Client: My target is an AtuA-like ferredoxin-fold domain-containing protein from Gammaproteobacteria. The site is a stretch of strands with an adjoining loop.

Target sequence: MNHPVPELSDEETNFSVPLVKLALARSGDKGDQCNIGVIARDKRYLPYIEAALTTDRLKTYFAHLLTPRSDIHRYQLPGMNSLNIVMTHSLGGGGMASLRIDPQGKAIAQQLLSMPVTVSKKLFEQVSGGSQ

Starting minibinder, 76 residues: MTMREDIIMFLRLLIPMDLIEIFRLLFEYYKEKGYSRKRDKRGVKLVTDLFKAKYGKEMFERLLKEEVPEFYKIVV

Co-folded model of the target and the binder:
Amino acid sequence: MNHPVPELSDEETNFSVPLVKLALARSGDKGDQCNIGVIARDKRYLPYIEAALTTDRLKTYFAHLLTPRSDIHRYQLPGMNSLNIVMTHSLGGGGMASLRIDPQGKAIAQQLLSMPVTVSKKLFEQVSGGSQ
Amino acid sequence: MTMREDIIMFLRLLIPMDLIEIFRLLFEYYKEKGYSRKRDKRGVKLVTDLFKAKYGKEMFERLLKEEVPEFYKIVV
């Protein structure tokens, strides 16, 4: 079965919601890396989440945590409707102080959950039952 | 890093209700694919073993039964 593609139809429009409306996320450090797990609330959201969370966009969004040597790797987790995002060399300064204040690294996941993601309005209303 | 190590590191960040959400997603995935205990176990077993190791079998069975009863009947 194909995932819905981000394409407008007669009765659908795409609109933007924060990622938290489409997914759960958790984060933490492992050595010199940051690890963010993103769990789509519905499998049909995953293509929209993948389209939004590109490495270029993640580098821009987290520029204060990354250095020019940082790499971002994304892994799909089949059957779990999930992505795992690993950001290497994620701290050259300031961000490490932020992570020490948050011992579980939750601040990074919470920041990601605020990122705007374009999704089909019809799909979103169907899955969430929401009016927003 | 291998995919298995990656998944384990991710799952260790999750709280019990997050893990229950993963079970629900896995149940829907395997229901769509035609669940087979032999072939489709790897993701389910990994999450189950991690949950039980971290929070105990009793909490696992109780929460799974309450939140995803159809999957509970299949895996427990």
């Amino acid at each position: 079965m194909n995932h819905p593609v981000p394409e407008l139809s007669d009765e659908e429009t795409n609109f933007s919601v924060p990622l938290v409306k489409l997914a759960l996320a958790r984060s933490g450090d492992k050595g010199d890396q940051c690890n963010i797990g993103v769990i789509a609330r519905d499998k049909r959201y995953l293509p929209y989440i993948e389209a939004a969370l590109t490495t270029d966009r993640l580098k821009t969004y987290f520029a204060h945590l990354l250095t020019p040597r940082s790499d971002i790797h994304r892994y799909q987790l089949p059957g779990m409707n999930s992505l795992n995002i690993v950001m290497t060399h994620s701290l050259g300064g300031g961000g490490m102080a932020s992570l020490r204040i948050d011992p579980q690294g939750k601040a990074i996941a919470q920041q990601l959950l605020s990122m705007p993601v374009t999704v089909s309005k019809k799909l979103f209303e169907q899955v969430s039952g929401g009016s927003q | 890093m291998t995919m298995r190590e990656d998944i384990i590191m991710f799952l260790r960040l999750l709280i019990p209700m997050d893990l229950i959400e993963i079970f629900r997603l896995l149940f829907e995935y395997y229901k769509e694919k035609g669940y087979s205990r032999k072939r489709d176990k790897r993701g389910v077993k990994l999450v189950t073993d991690l949950f039980k190791a971290k929070y105990g079998k009793e909490m696992f069975e109780r929460l799974l039964k309450e939140e995803v009863p159809e999957f509970y009947k299949i895996v427990v």

Consultant: The binder meets that site mainly through its first two helices. All structures and binding effects here are computed estimates that only experiments could confirm. Each design is compared with the parent, meaning the best one so far.

Client: How does L14Y in the binder alter the interaction?

Consultant: It is predicted to diminish it. L14, in the loop after helix 1, rests against target R26 and I39. With tyrosine, the binder has no reliable placement, perhaps because the larger ring fits poorly between them.

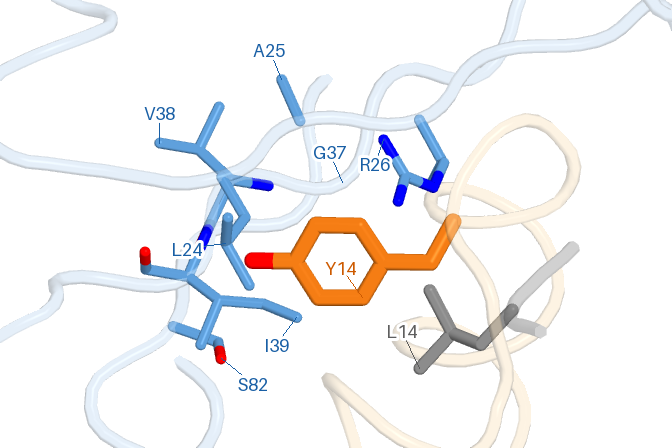
L14Y overlaid on the parent's pose near target R26 and I39, with the old side chain gray, the new one orange and target residues blue. Throughout, dashed lines are the polar contacts of just the one model drawn; some don't hold up in repeat predictions, and the text doesn't count them.

Client: Any binding benefit from E21D?

Consultant: None, it's a predicted liability. E21 on helix 2 has no consistent target contact, yet shortening it leaves the binding pose uncertain. The contacts don't explain this.

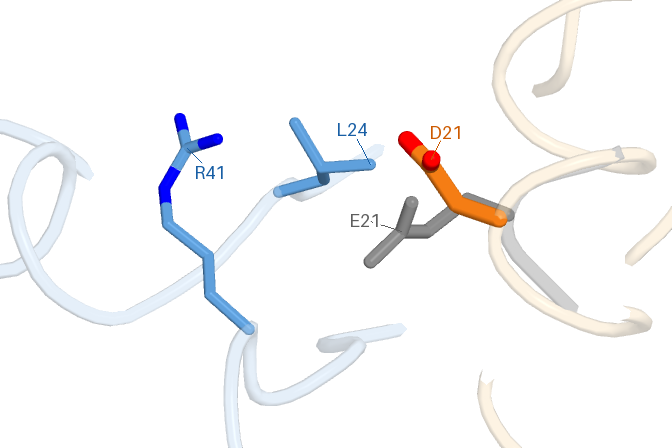
E21D overlaid on the parent's pose, with target L24 and R41.

Client: Is I15S likely to hurt the interaction?

Consultant: Yes, it is expected to. Loop residue I15 only grazes target R26, but with serine no dependable pose emerges. The hydrophobic side chain may help support the binder's own loop.

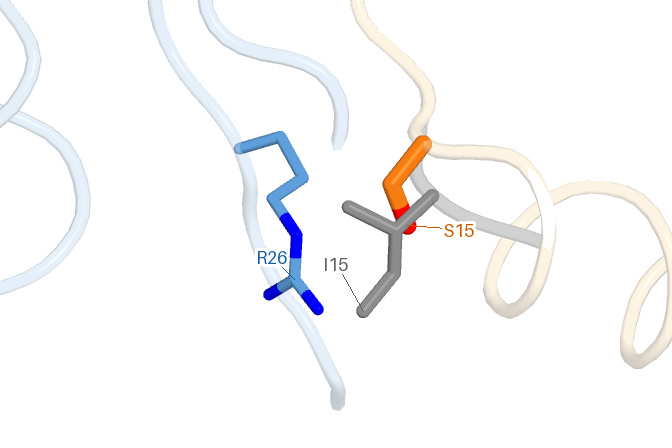
I15S beside target R26.

Client: Does the L13Q design outperform the parent at binding?

Consultant: No, it is predicted to underperform. L13 on helix 1 lies against target R26 and S27, whereas the glutamine design cannot be placed with confidence. A polar amide probably substitutes poorly for leucine's nonpolar packing.

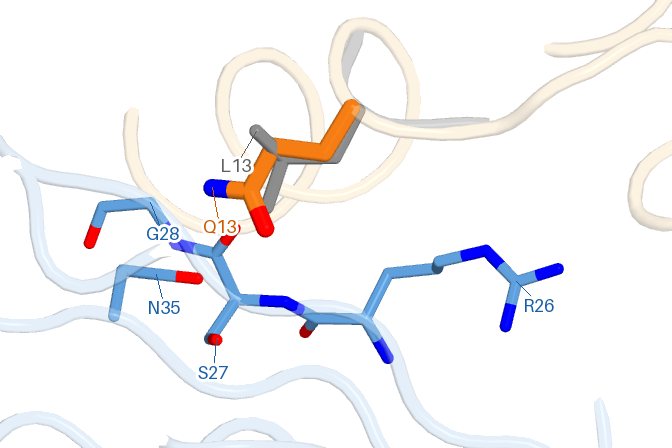
L13Q with target R26, S27, G28 and N35.

Client: Following R4E, how does binding compare with the parent's?

Consultant: It is computed to be comparable. Neither side chain keeps a target contact from this spot on helix 1, which may be why reversing the charge matters little. The change is not kept.

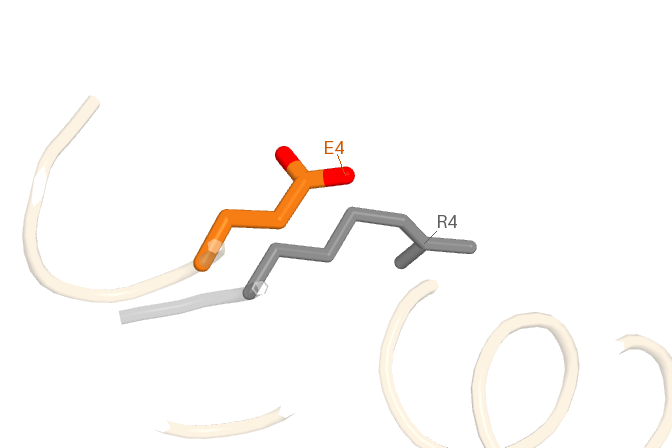
R4E, with no target residue close enough to draw.

Client: What does L13W do to the interaction?

Consultant: The modelled interaction is diminished. Leucine's fit against target R26 and S27 gives way to an uncertain pose. Tryptophan is largely hydrophobic too, so size and shape seem to matter as well as polarity.

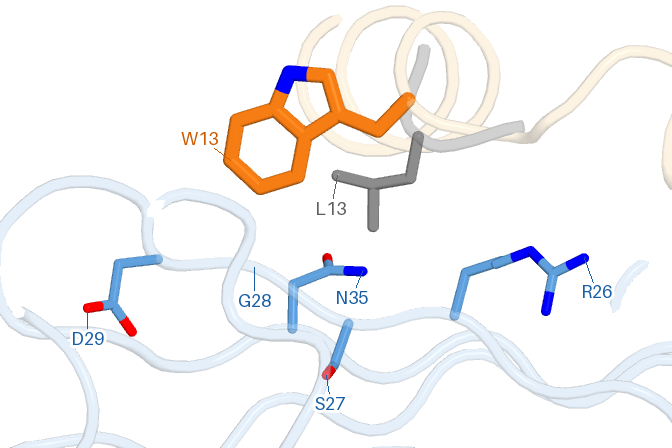
L13W overlaid on the parent's pose, with target R26, S27, D29 and N35.

Client: Does T2S bring any benefit?

Consultant: No, it is predicted to cost binding. T2, in the binder's opening loop, has no lasting contact with the target, and the serine design lacks a trustworthy pose. The contacts offer no reason why.

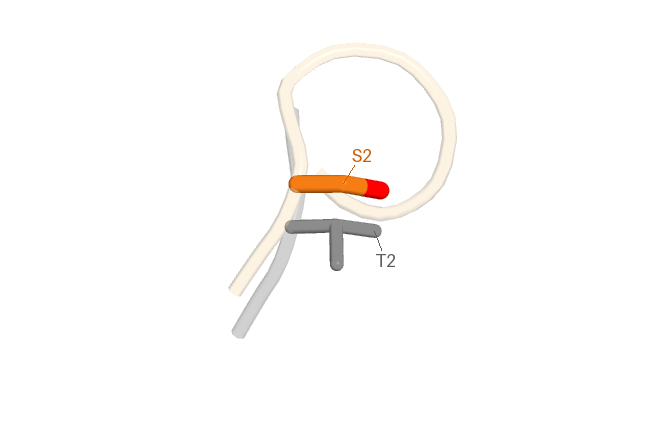
T2S, with no target residue near enough to show.

Client: Would M9E hurt binding?

Consultant: Yes, according to the prediction. M9 on helix 1 leans on target N35, and with glutamate the binder's placement becomes doubtful. Partly burying a charge against the target's strands could be costly.

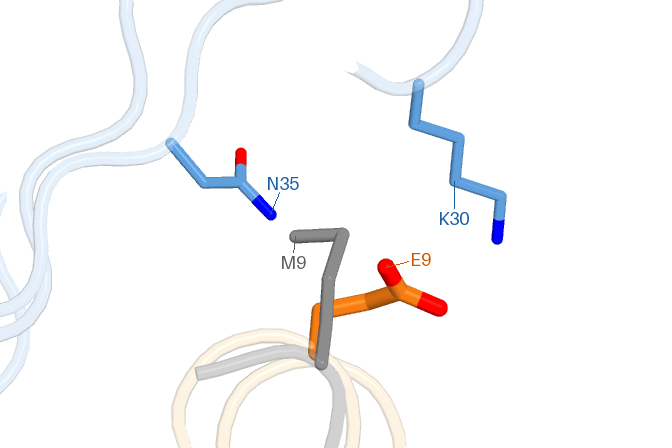
M9E near target K30 and N35.

Client: Does M9S outperform the parent?

Consultant: No, they are predicted to perform alike. Methionine's packing against target N35 is replaced by a serine hydrogen bond to target N84, and binder D6 gains a backbone hydrogen bond to N84. Those bonds may offset the lost packing. The parent keeps M9.

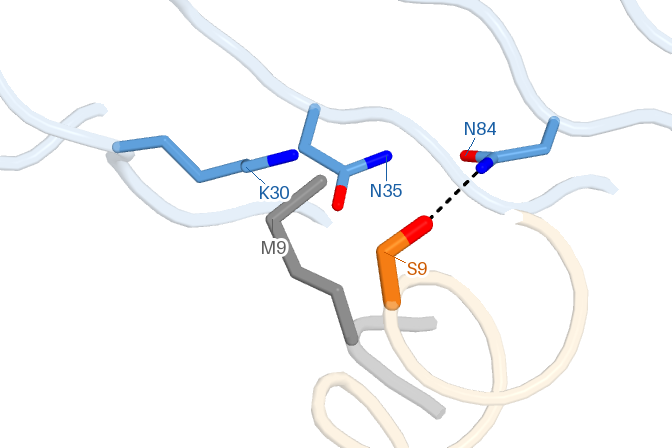
M9S with target K30, N35 and N84.

Client: How does the I22Q design compare?

Consultant: It is expected to bind worse. I22 on helix 2 sits against target I39 and M80, while glutamine yields no convincing pose. Those hydrophobic side chains presumably give an amide little in return for shedding its water.

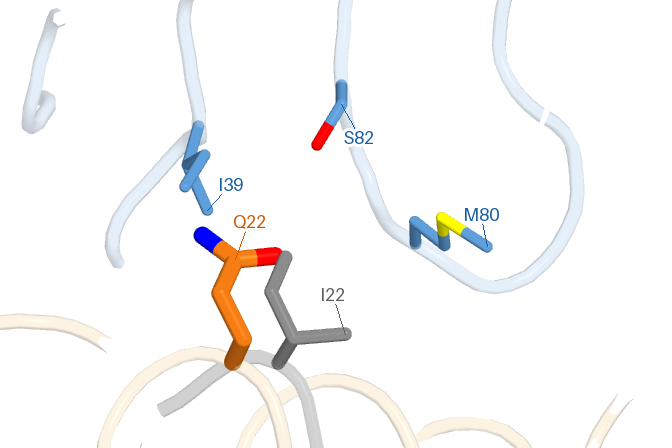
I22Q overlaid on the parent's pose, with target I39, M80 and S82.

Client: How does V47F affect the interaction?

Consultant: It weakens the predicted interaction. V47 on helix 3 just brushes target M80, and phenylalanine leaves the pose unresolved. The ring might crowd that residue or the binder's own helices.

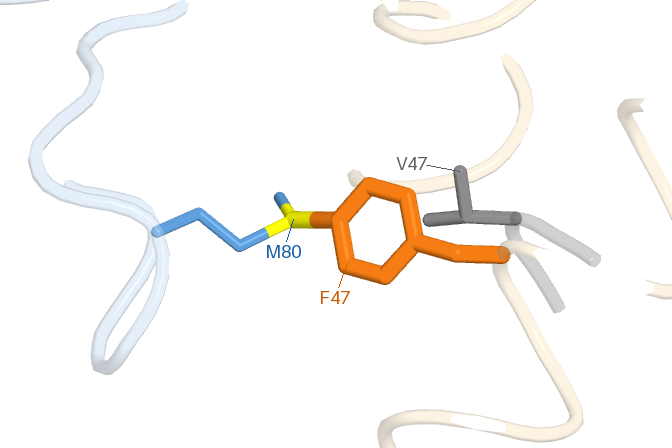
V47F beside target M80.

Client: Any binding benefit from L14F?

Consultant: None, it is modelled as a liability. Leucine nestles against target R26 and I39, but the phenylalanine design has no secure placement. Since tyrosine also fares worse, the bulky ring they share seems a likelier cause than tyrosine's hydroxyl.

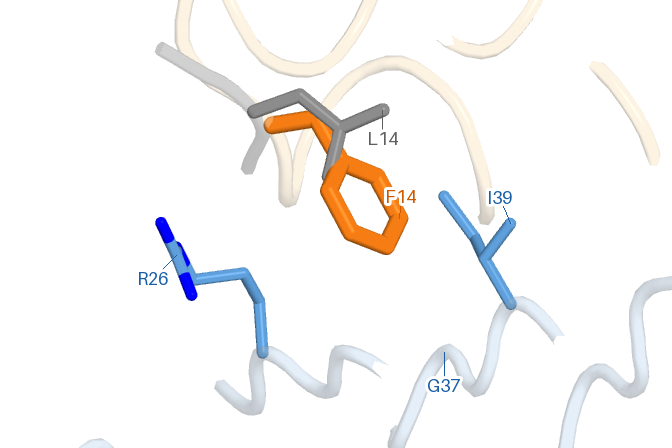
L14F with target R26, G37 and I39.

Client: Is G43I likely to hurt the interaction?

Consultant: No, it is predicted to help. Binder G43 on helix 3 has no regular target contact, while isoleucine lightly touches P78 and M80 in the target's loop. Contact that faint may not be the whole reason, since replacing flexible glycine could also steady the helix. This design replaces the start as the parent.

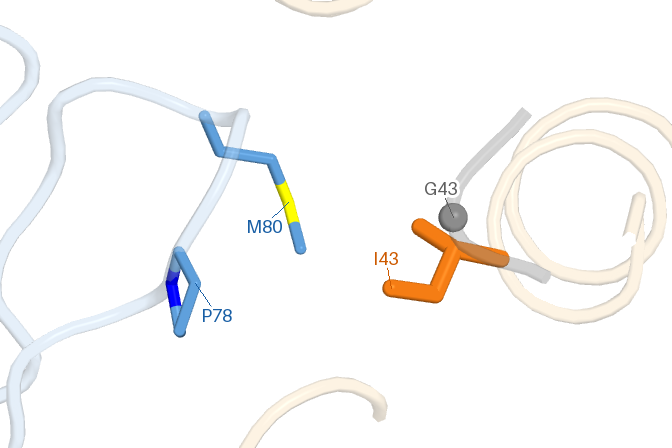
G43I with target P78 and M80.

Client: Does L25N outperform this new parent?

Consultant: Yes, it is predicted to outperform it by a wide margin. L25 on helix 2 rests against target M80 and N81. Asparagine keeps both contacts and adds a hydrogen bond to the backbone of M80. Loops often leave backbone groups free to pair, so the gain plausibly comes from an amide of roughly leucine's shape making a bond that leucine's side chain cannot. The parent now carries G43I+L25N.

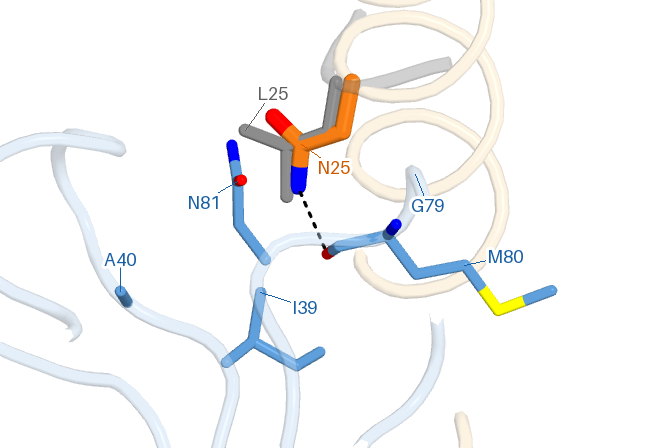
L25N with target I39, G79, M80 and N81.

Client: Following I43V, how does the binder compare with the parent?

Consultant: It is expected to bind comparably. Isoleucine and valine both only skim target M80, so the smaller branched side chain seems able to do the same job. The parent keeps I43.

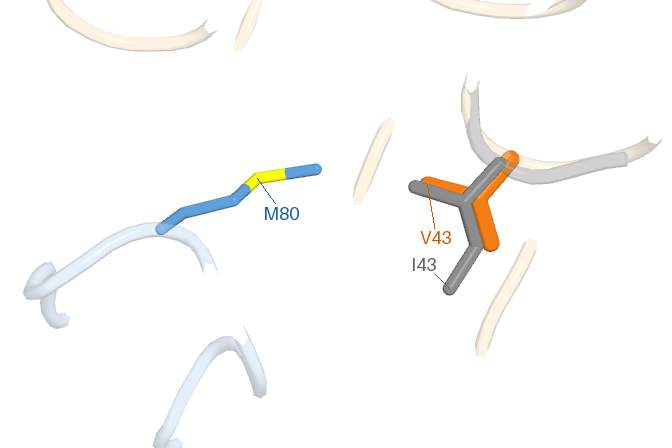
I43V beside target M80.

Client: How does L13F alter the interaction?

Consultant: The predicted interaction is diminished. In this parent, L13 lies against target R26, S27, N35 and I36. Phenylalanine keeps S27 and N35 but trades R26 and I36 for G28 and D29. Elsewhere, binder F10 gains contact with target L83, and binder M9 loses target V86. The ring appears to shift how helix 1 sits, and with glutamine and tryptophan also worse, leucine's shape seems the best match among those tried.

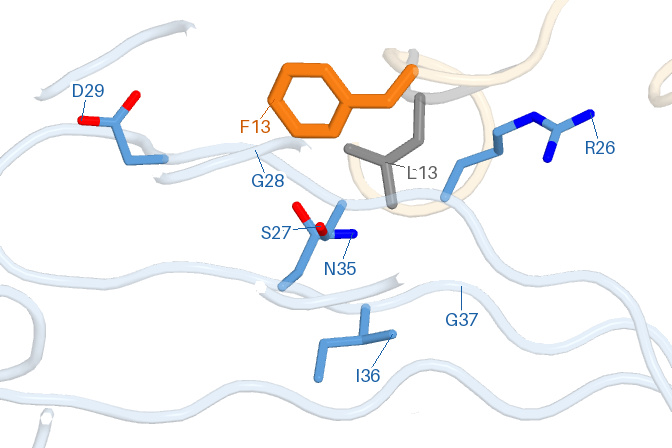
L13F with target R26, S27, G28, D29, N35 and I36.

Client: Any binding benefit from M1Q?

Consultant: No benefit and no harm are predicted. Binder M1 leans on target Y75, which glutamine only grazes. That contact, at the very tip of the chain, probably contributes little. The change is not kept.

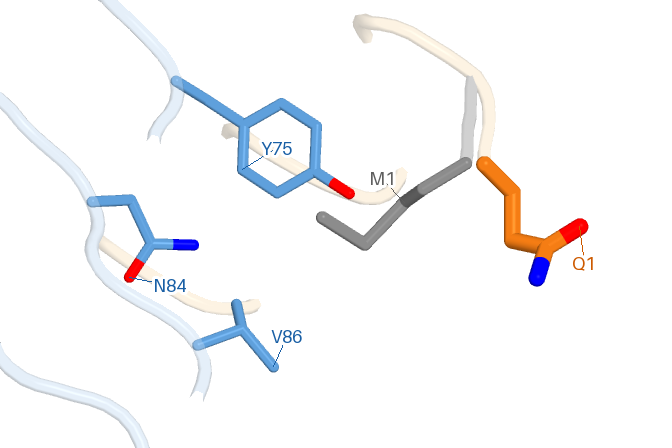
M1Q with target Y75, N84 and V86.

Client: Is E21M likely to hurt the interaction?

Consultant: No, the modelled interaction stays about the same. In this parent, E21 just brushes target I39. Methionine settles against target L24 and I39, and binder N25 gains a hydrogen bond to target N81. A nonpolar chain would seem to suit L24 and I39, and the contacts don't explain why no clear gain follows. The parent keeps E21.

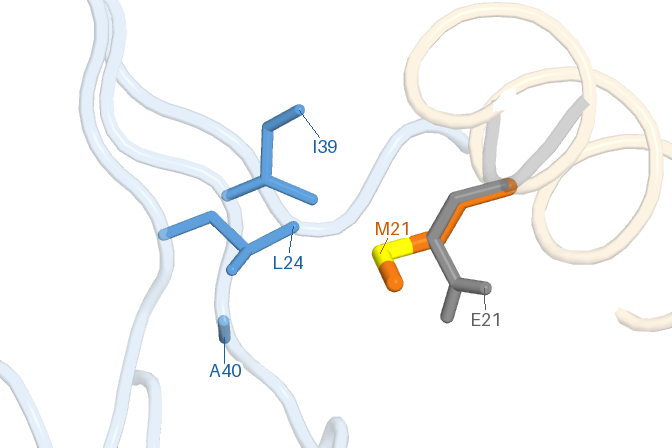
E21M with target L24, I39 and A40.

Client: Which design is best overall?

Consultant: The one carrying G43I+L25N. It is predicted to bind far better than the start, and its interface is modelled with confidence.

Final sequence: MTMREDIIMFLRLLIPMDLIEIFRNLFEYYKEKGYSRKRDKRIVKLVTDLFKAKYGKEMFERLLKEEVPEFYKIVV

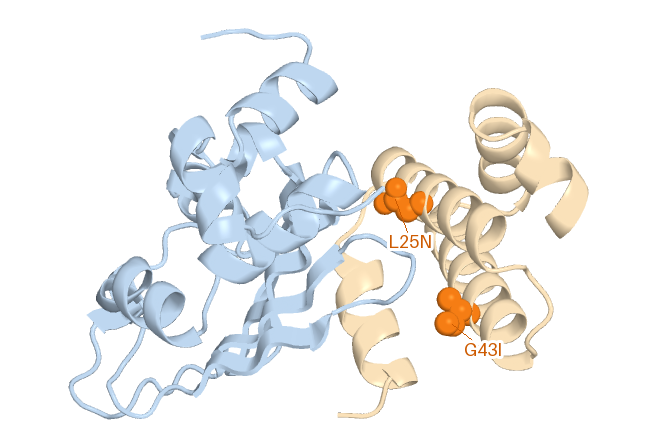
The whole final complex, with the target pale blue, the binder pale orange and the G43I+L25N side chains as orange spheres.

Client: What does this target want from a binder?

Consultant: The predictions favor a closely fitted hydrophobic center with polar contacts around it. Binder L13 and L14, against target R26 and its neighbors, and binder I22, against target I39 and M80, appear to want branched, nonpolar side chains. Binder F10 spans target G37, I39, L77, M80, S82 and N84, while binder I7, L26 and Y29 cover the target's loop at G79 and M80. Binder D6 and R12 hydrogen-bond to target N84 and N35, respectively, and binder D18 and E32 form salt bridges with target R26 and K43. No design varies those eight positions, so their roles rest on modelled contacts alone.

Near the target's loop, the predictions favor asparagine at binder position 25, bonding to the backbone of target M80, and isoleucine or valine over glycine at binder position 43. Binder position 9 accepts methionine or serine, but glutamate is disfavored. The predictions also argue against aromatic rings at binder positions 13, 14 and 47, and against glutamine at 13 or 22. Even positions with little target contact call for care, since T2S, I15S and E21D are each expected to weaken binding.